# Nanobody mutations against a DUF4878 domain-containing protein

The target was a DUF4878 domain-containing protein from Bacteroidota.

Target sequence: MNKFVLAALLFAGLFFNSCERKLSQNDVENELKKAMTNQLYKGIGNDSSKVKYQVVSVNFFEDKGFYECEFKVHMTSNTTDTTGIMAARISKDFSRVARKY

Starting nanobody, numbered sequentially along the chain: DVQLVESGGGLVQPGGSLRLSCAASGRPVSSSVMGWFRQAPGKEREFVVAIYRLGFTQDAVSLEGRFTISRDNAKNTVYLQINSLRPEDTAVYYCASASRAYIPFFQSPEDVDYWGQGTLVTVSS

All structures and binding outcomes here were predicted by computation, and none was measured.

## R53S

R53S underperformed the starting design in silico. Binder Arg53, in CDR2, had formed a backbone hydrogen bond with target Glu70, whereas the serine candidate could not be placed reliably. Serine retains that backbone, so the bond alone did not explain the result.

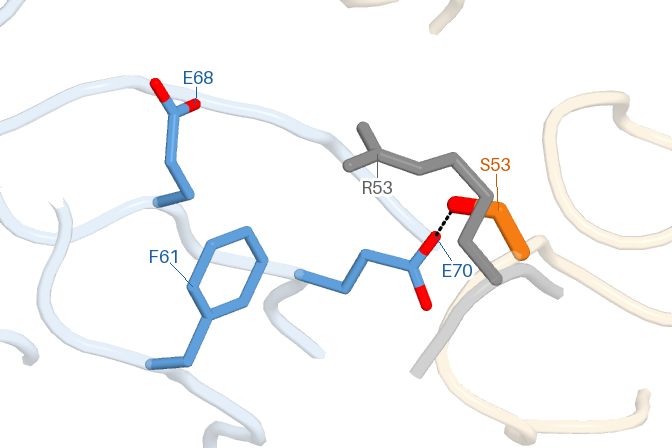
R53S near target Phe61, Glu68 and Glu70, with the old side chain gray, the new one orange and target residues blue. Here and below, any dashes link polar atoms that lie close in one sampled model; the text goes by what most predictions agree on, which may be fewer bonds.

## F56M+I103Y

F56M+I103Y was predicted to bind more weakly than the starting design. Binder Phe56 had covered target Ser57 to Asn59, Glu70 to Lys72 and Ile85, while Ile103 in CDR3 only grazed Ile85. The candidate's pose was uncertain, and the two effects could not be separated.

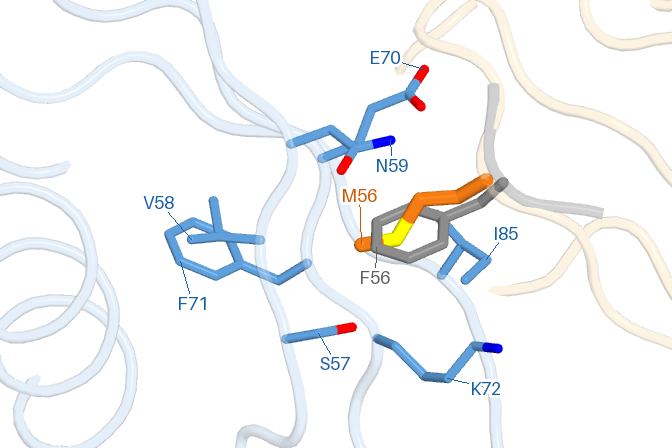
F56M with target Ser57 to Asn59, Glu70 to Lys72 and Ile85.

## R53L

R53L was expected to hurt binding, and it gave no dependable pose. Like serine, leucine removed a positive charge near target Glu68 and Glu70, a possible cause, although binder Arg53 had shown only its backbone bond.

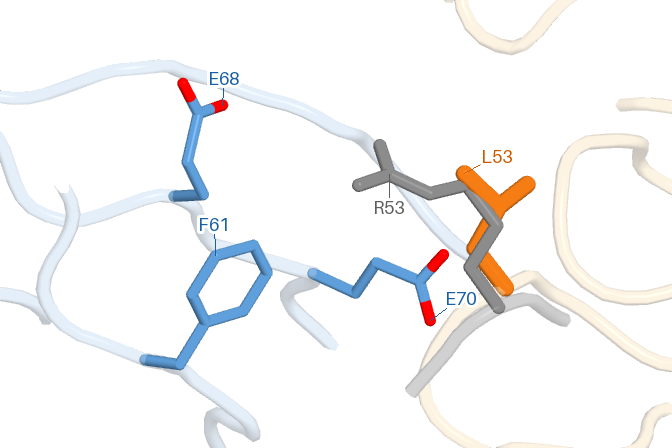
R53L beside target Phe61, Glu68 and Glu70.

## L54N

L54N fell far below the starting design in silico. Binder Leu54 had nestled against target Asn59, Phe60, Phe61, Cys69 and Glu70, with backbone hydrogen bonds to Asn59 and Glu70. No reliable pose emerged with asparagine, whose polar amide probably suited this partly hydrophobic patch poorly.

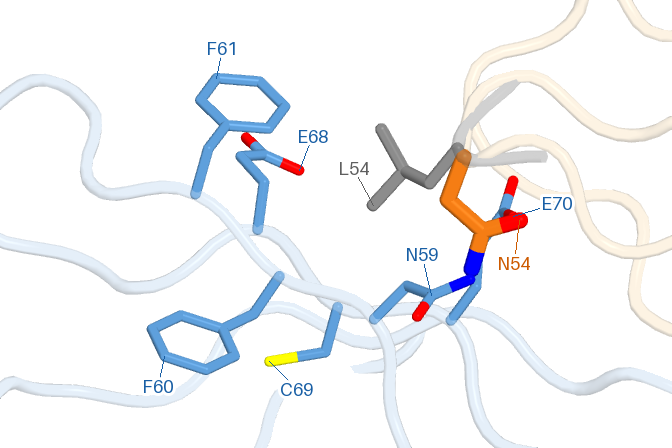
L54N laid onto the earlier design's pose, with target Asn59 to Phe61 and Glu68 to Glu70.

## Y52E+Y102L

Much weaker binding was predicted for Y52E+Y102L. Binder Tyr52 had rested on target Ile85, and Tyr102 on Ala87 and Lys100. The candidate lost both rings and had no trustworthy pose. Reduced packing or the new negative charge near target Glu70 could have been responsible.

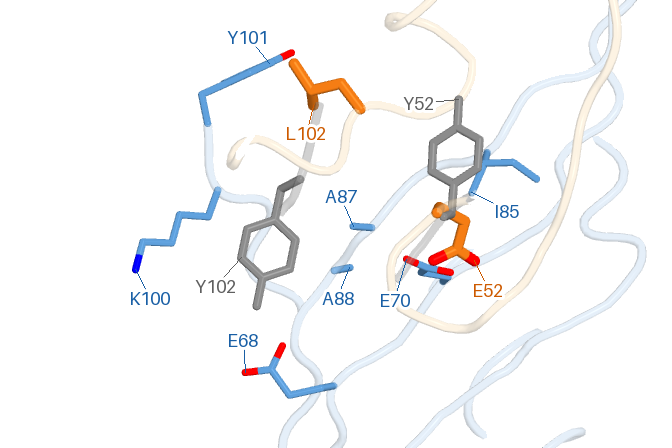
Y52E+Y102L laid onto the earlier design's pose, near target Glu70, Ile85, Ala87 and Lys100.

## L54I+F56I

L54I+F56I underperformed the starting design in silico. The binder's Leu54 and Phe56 had both lain across the target strands bearing Asn59 and Glu70, and no convincing placement was found for the isoleucines. Hydrophobicity alone was apparently insufficient.

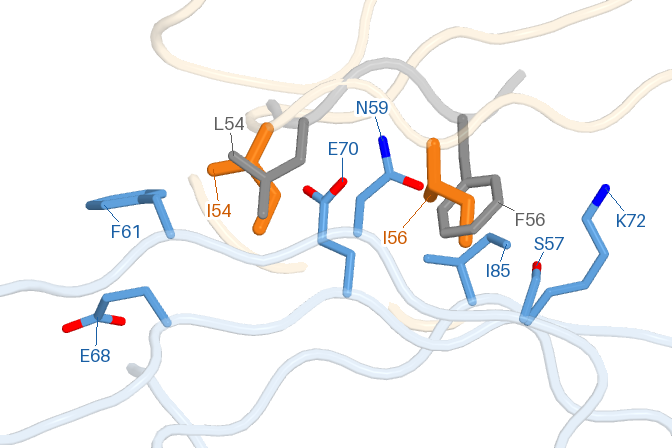
L54I+F56I near target Asn59, Phe61, Glu70, Lys72 and Ile85.

## L54V+F56Y

L54V+F56Y was expected to hurt binding substantially. Valine shortened the binder side chain facing target Phe61, and tyrosine added a hydroxyl to the ring beside target Val58 and Phe71. The pose was unresolved, and the starting design remained the best design so far.

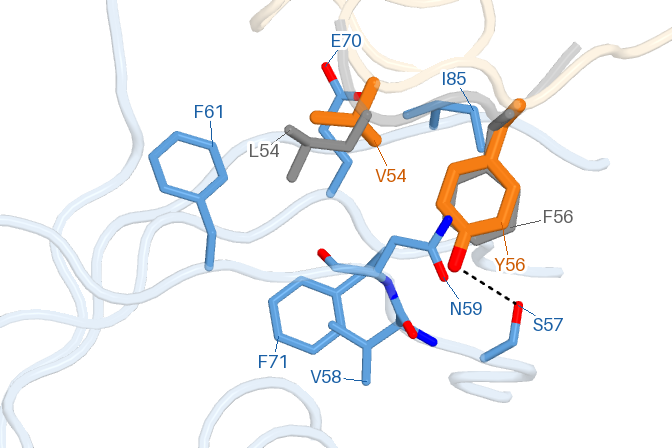
L54V+F56Y near target Val58, Asn59, Phe61, Glu70 and Phe71.

## F56T+Q58N

F56T+Q58N outperformed the starting design in silico and became the best design so far. Binder Thr56 gave up the broad coverage of phenylalanine but hydrogen-bonded to target Asn59 and Glu70, while still contacting Ile85. Gln58 had only brushed target Thr83 and Gly84, whereas Asn58 bonded to the Thr83 backbone and lay against Thr83 and Ile85.

Elsewhere, binder Thr57 gained a backbone bond to target Lys72, and Pro104 paired backbones with Ile85. Leu54 lost its bond to target Asn59, and Arg53 approached the like-charged Lys100. The added hydrogen bonds plausibly outweighed these costs, though neither mutation was tested alone.

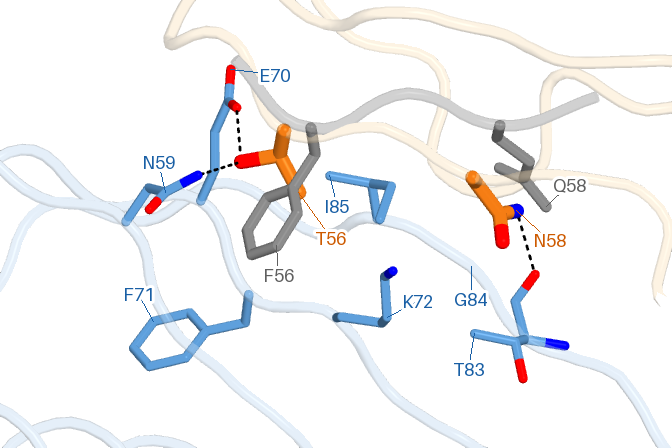
F56T+Q58N with target Asn59, Glu70, Lys72, Thr83 and Ile85.

## P104F+F105H

Added to that design, P104F+F105H was predicted to bind more tightly and was carried forward. Binder Phe104 kept the backbone bond to target Ile85 and added packing against Met75, Gly84, Ile85 and Met86. Phe105 had covered much of that patch, whereas His105 hydrogen-bonded to target Thr82 and the Thr83 backbone. The pair appeared to preserve cover over the methionines while adding polar contacts.

Binder Gly55 and Tyr102 also gained bonds to target Glu70 and Lys100, respectively, and Arg53 was no longer close to Lys100. Binder Asn58 lost its Thr83 bond and Ile85 contact.

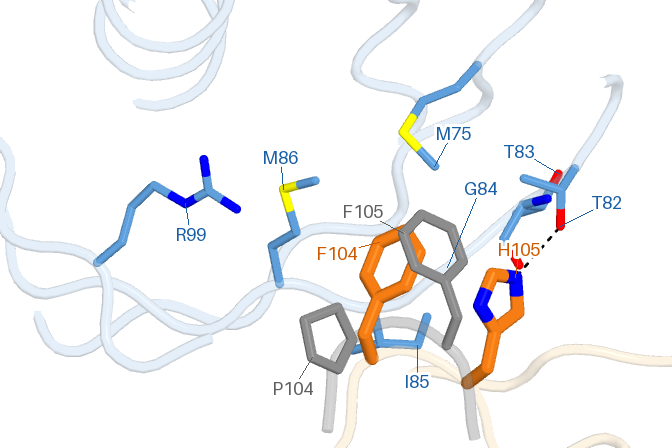
P104F+F105H with target Met75, Thr82 to Met86 and Arg99.

## L54F+F104K

L54F+F104K underperformed the best design so far by a wide margin in silico. Binder Phe54 kept the leucine's contacts and also reached target Glu68. Lys104 retained the backbone bond, but of the phenylalanine's packing partners it kept only target Met86, and its charge lay near Arg99. Bonds from binder Gly55 to target Glu70 and from His105 to Thr82 also disappeared. Lost packing and repulsion were plausible causes, but Phe54 could also have contributed.

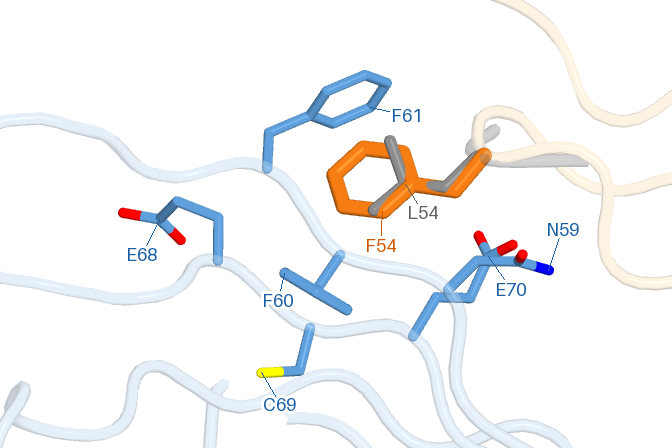
L54F with target Asn59 to Phe61 and Glu68 to Glu70.

## H105Q

H105Q was expected to help binding and became the best design so far. Like histidine, binder Gln105 hydrogen-bonded to target Thr82 and the Thr83 backbone, but its packing shifted from Thr82 to Thr83. Binder Tyr102 lost its bond to target Lys100. The flexible amide may have fitted the threonines better, although the contacts offered no clear explanation.

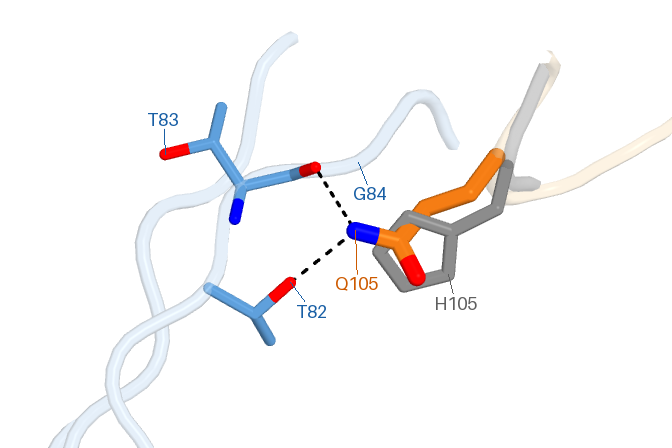
H105Q beside target Thr82, Thr83 and Gly84.

## Y52I+I103F

Predicted binding was much weaker with Y52I+I103F. Binder Tyr52 had leaned on target Ile85, which Ile103 scarcely reached, and the candidate could not be positioned with confidence. Either losing the tyrosine ring or adding bulk at position 103 might have disturbed the loops.

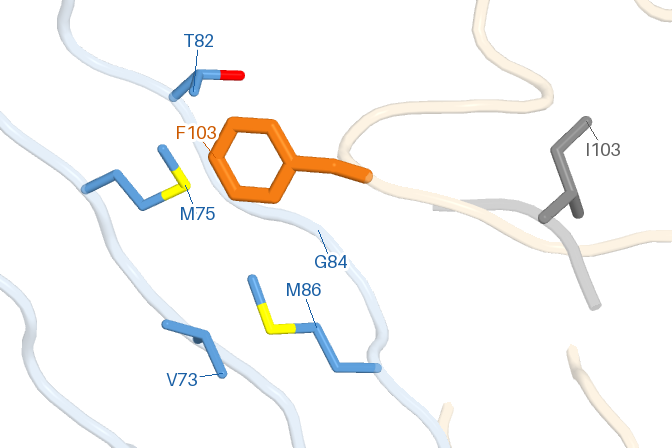
I103F laid onto the earlier design's pose, near target Val73, Met75, Thr82, Gly84 and Met86.

## G55S+T57Q

G55S+T57Q greatly underperformed the best design so far in silico and yielded no credible pose. Binder Gly55 and Thr57 had made backbone hydrogen bonds to target Glu70 and Lys72, respectively. Glycine permits unusual backbone angles, so serine may have distorted the CDR2 turn, though its effect was not isolated.

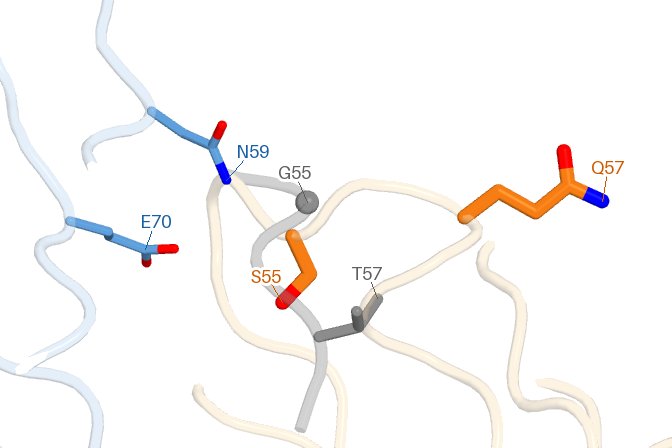
G55S+T57Q near target Asn59 and Glu70.

## Y102S

Y102S was expected to hurt binding severely. Binder Tyr102 had lain against target Ala87, Lys100 and Tyr101, whereas serine only skimmed Ile85 and Tyr101. Contacts shifted in CDR2 as well: binder Gly55 and Thr56 lost bonds to target Glu70 and Asn59, while Leu54 and Asn58 regained theirs to Asn59 and Thr83. The large ring probably helped to seat the whole binder.

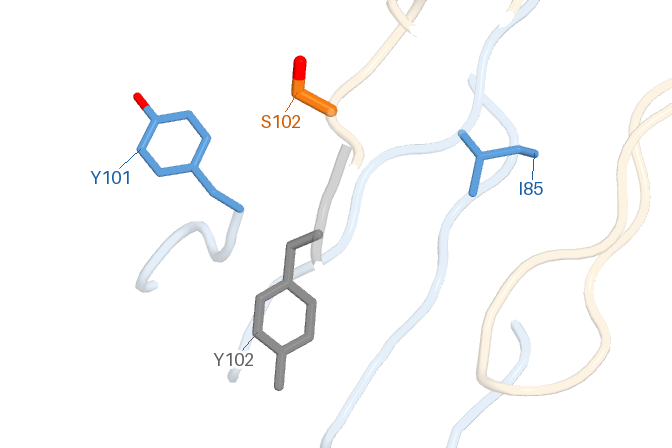
Y102S near target Ile85 and Tyr101, with the old binder laid onto the new pose.

## L54A

L54A was predicted to bind far more weakly than the best design so far, with no well-defined pose. Binder Leu54 had filled the space beside target Asn59, Phe61, Cys69 and Glu70, which a methyl group was presumably too small to occupy.

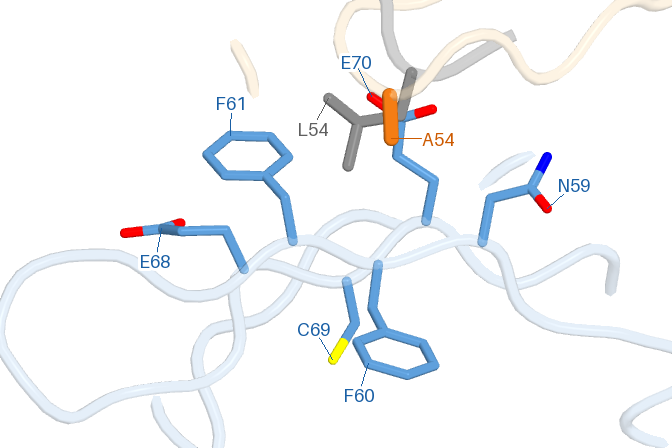
L54A with target Asn59 to Phe61 and Glu68 to Glu70.

## L54Q

In silico, L54Q also underperformed markedly. Binder Gln54 kept contact with target Phe61 and Glu70 and added hydrogen bonds to the Asn59 and Glu68 backbones, but lost the leucine's packing against Asn59 and Cys69. The new bonds probably did not repay the cost of burying an amide in place of a hydrocarbon.

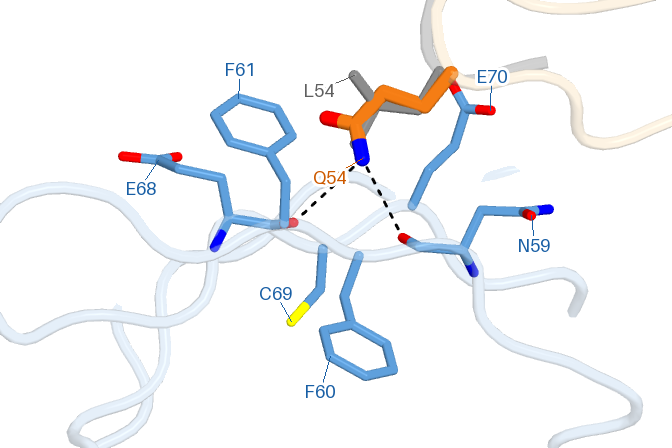
L54Q with target Asn59 to Phe61 and Glu68 to Glu70.

## R53P+F104P

Weaker binding was predicted for R53P+F104P. Binder Pro53, which has no backbone NH, lost the arginine's bond to target Glu70. Pro104 kept the Ile85 bond but gave up packing against target Met75, Gly84 and Met86. Binder Tyr52 and Tyr102 gained contacts with Glu70, which apparently did not compensate.

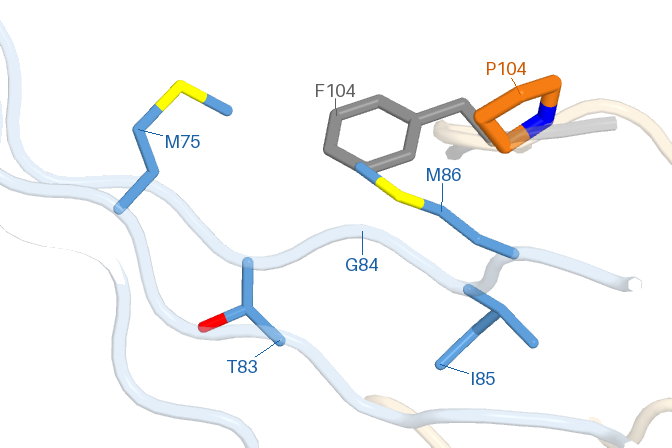
F104P with target Met75 and Thr83 to Met86.

## F104H

F104H underperformed the best design so far in silico. Binder His104 retained the backbone bond to target Ile85 but contacted Tyr101 instead of Met75, Gly84 and Met86. The more polar ring seemed less suited to the methionine patch.

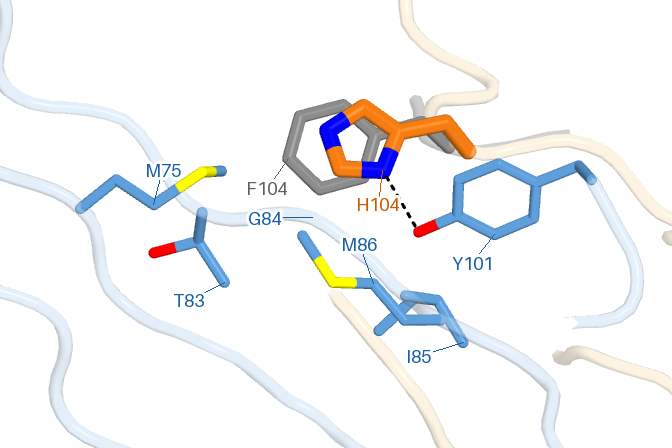
F104H with target Met75, Thr83 to Met86 and Tyr101.

## Overall best design and target preferences

The best design overall carried F56T+Q58N+P104F+F105Q. It far outperformed the starting design in silico, and its interface was predicted with confidence.

Final sequence: DVQLVESGGGLVQPGGSLRLSCAASGRPVSSSVMGWFRQAPGKEREFVVAIYRLGTTNDAVSLEGRFTISRDNAKNTVYLQINSLRPEDTAVYYCASASRAYIFQFQSPEDVDYWGQGTLVTVSS

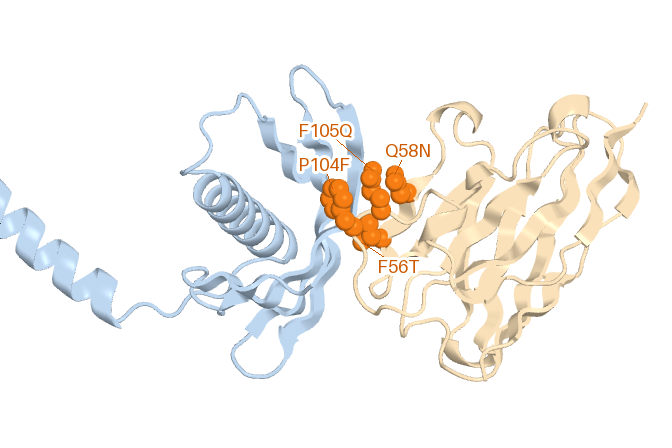
The whole final complex, with the target pale blue, the binder pale orange and side chains that differ from the start as orange spheres.

In CDR2, the predictions favored backbone hydrogen bonds from binder positions 53 to 56 to target Glu70, and from Thr57 to Lys72. They favored leucine at 54 against target Phe61 and Cys69, and arginine at 53 over serine or leucine. Small polar Thr56, bonding to target Asn59 and Glu70, was favored when introduced with Asn58. Binder Tyr52, Gly55, Thr57 and Ile103 were changed only in pairs, none of which helped, so the case for keeping each was less direct.

In CDR3, the predictions favored a large ring at 102 against target Ala87, Lys100 and Tyr101, and phenylalanine at 104 over Met75 and Met86, with its backbone paired to Ile85. At 105 they favored glutamine, bonding to target Thr82 and Thr83. They argued against shrinking binder Leu54 or Tyr102, and against polar side chains at 54 or 104, even where these offered extra hydrogen bonds.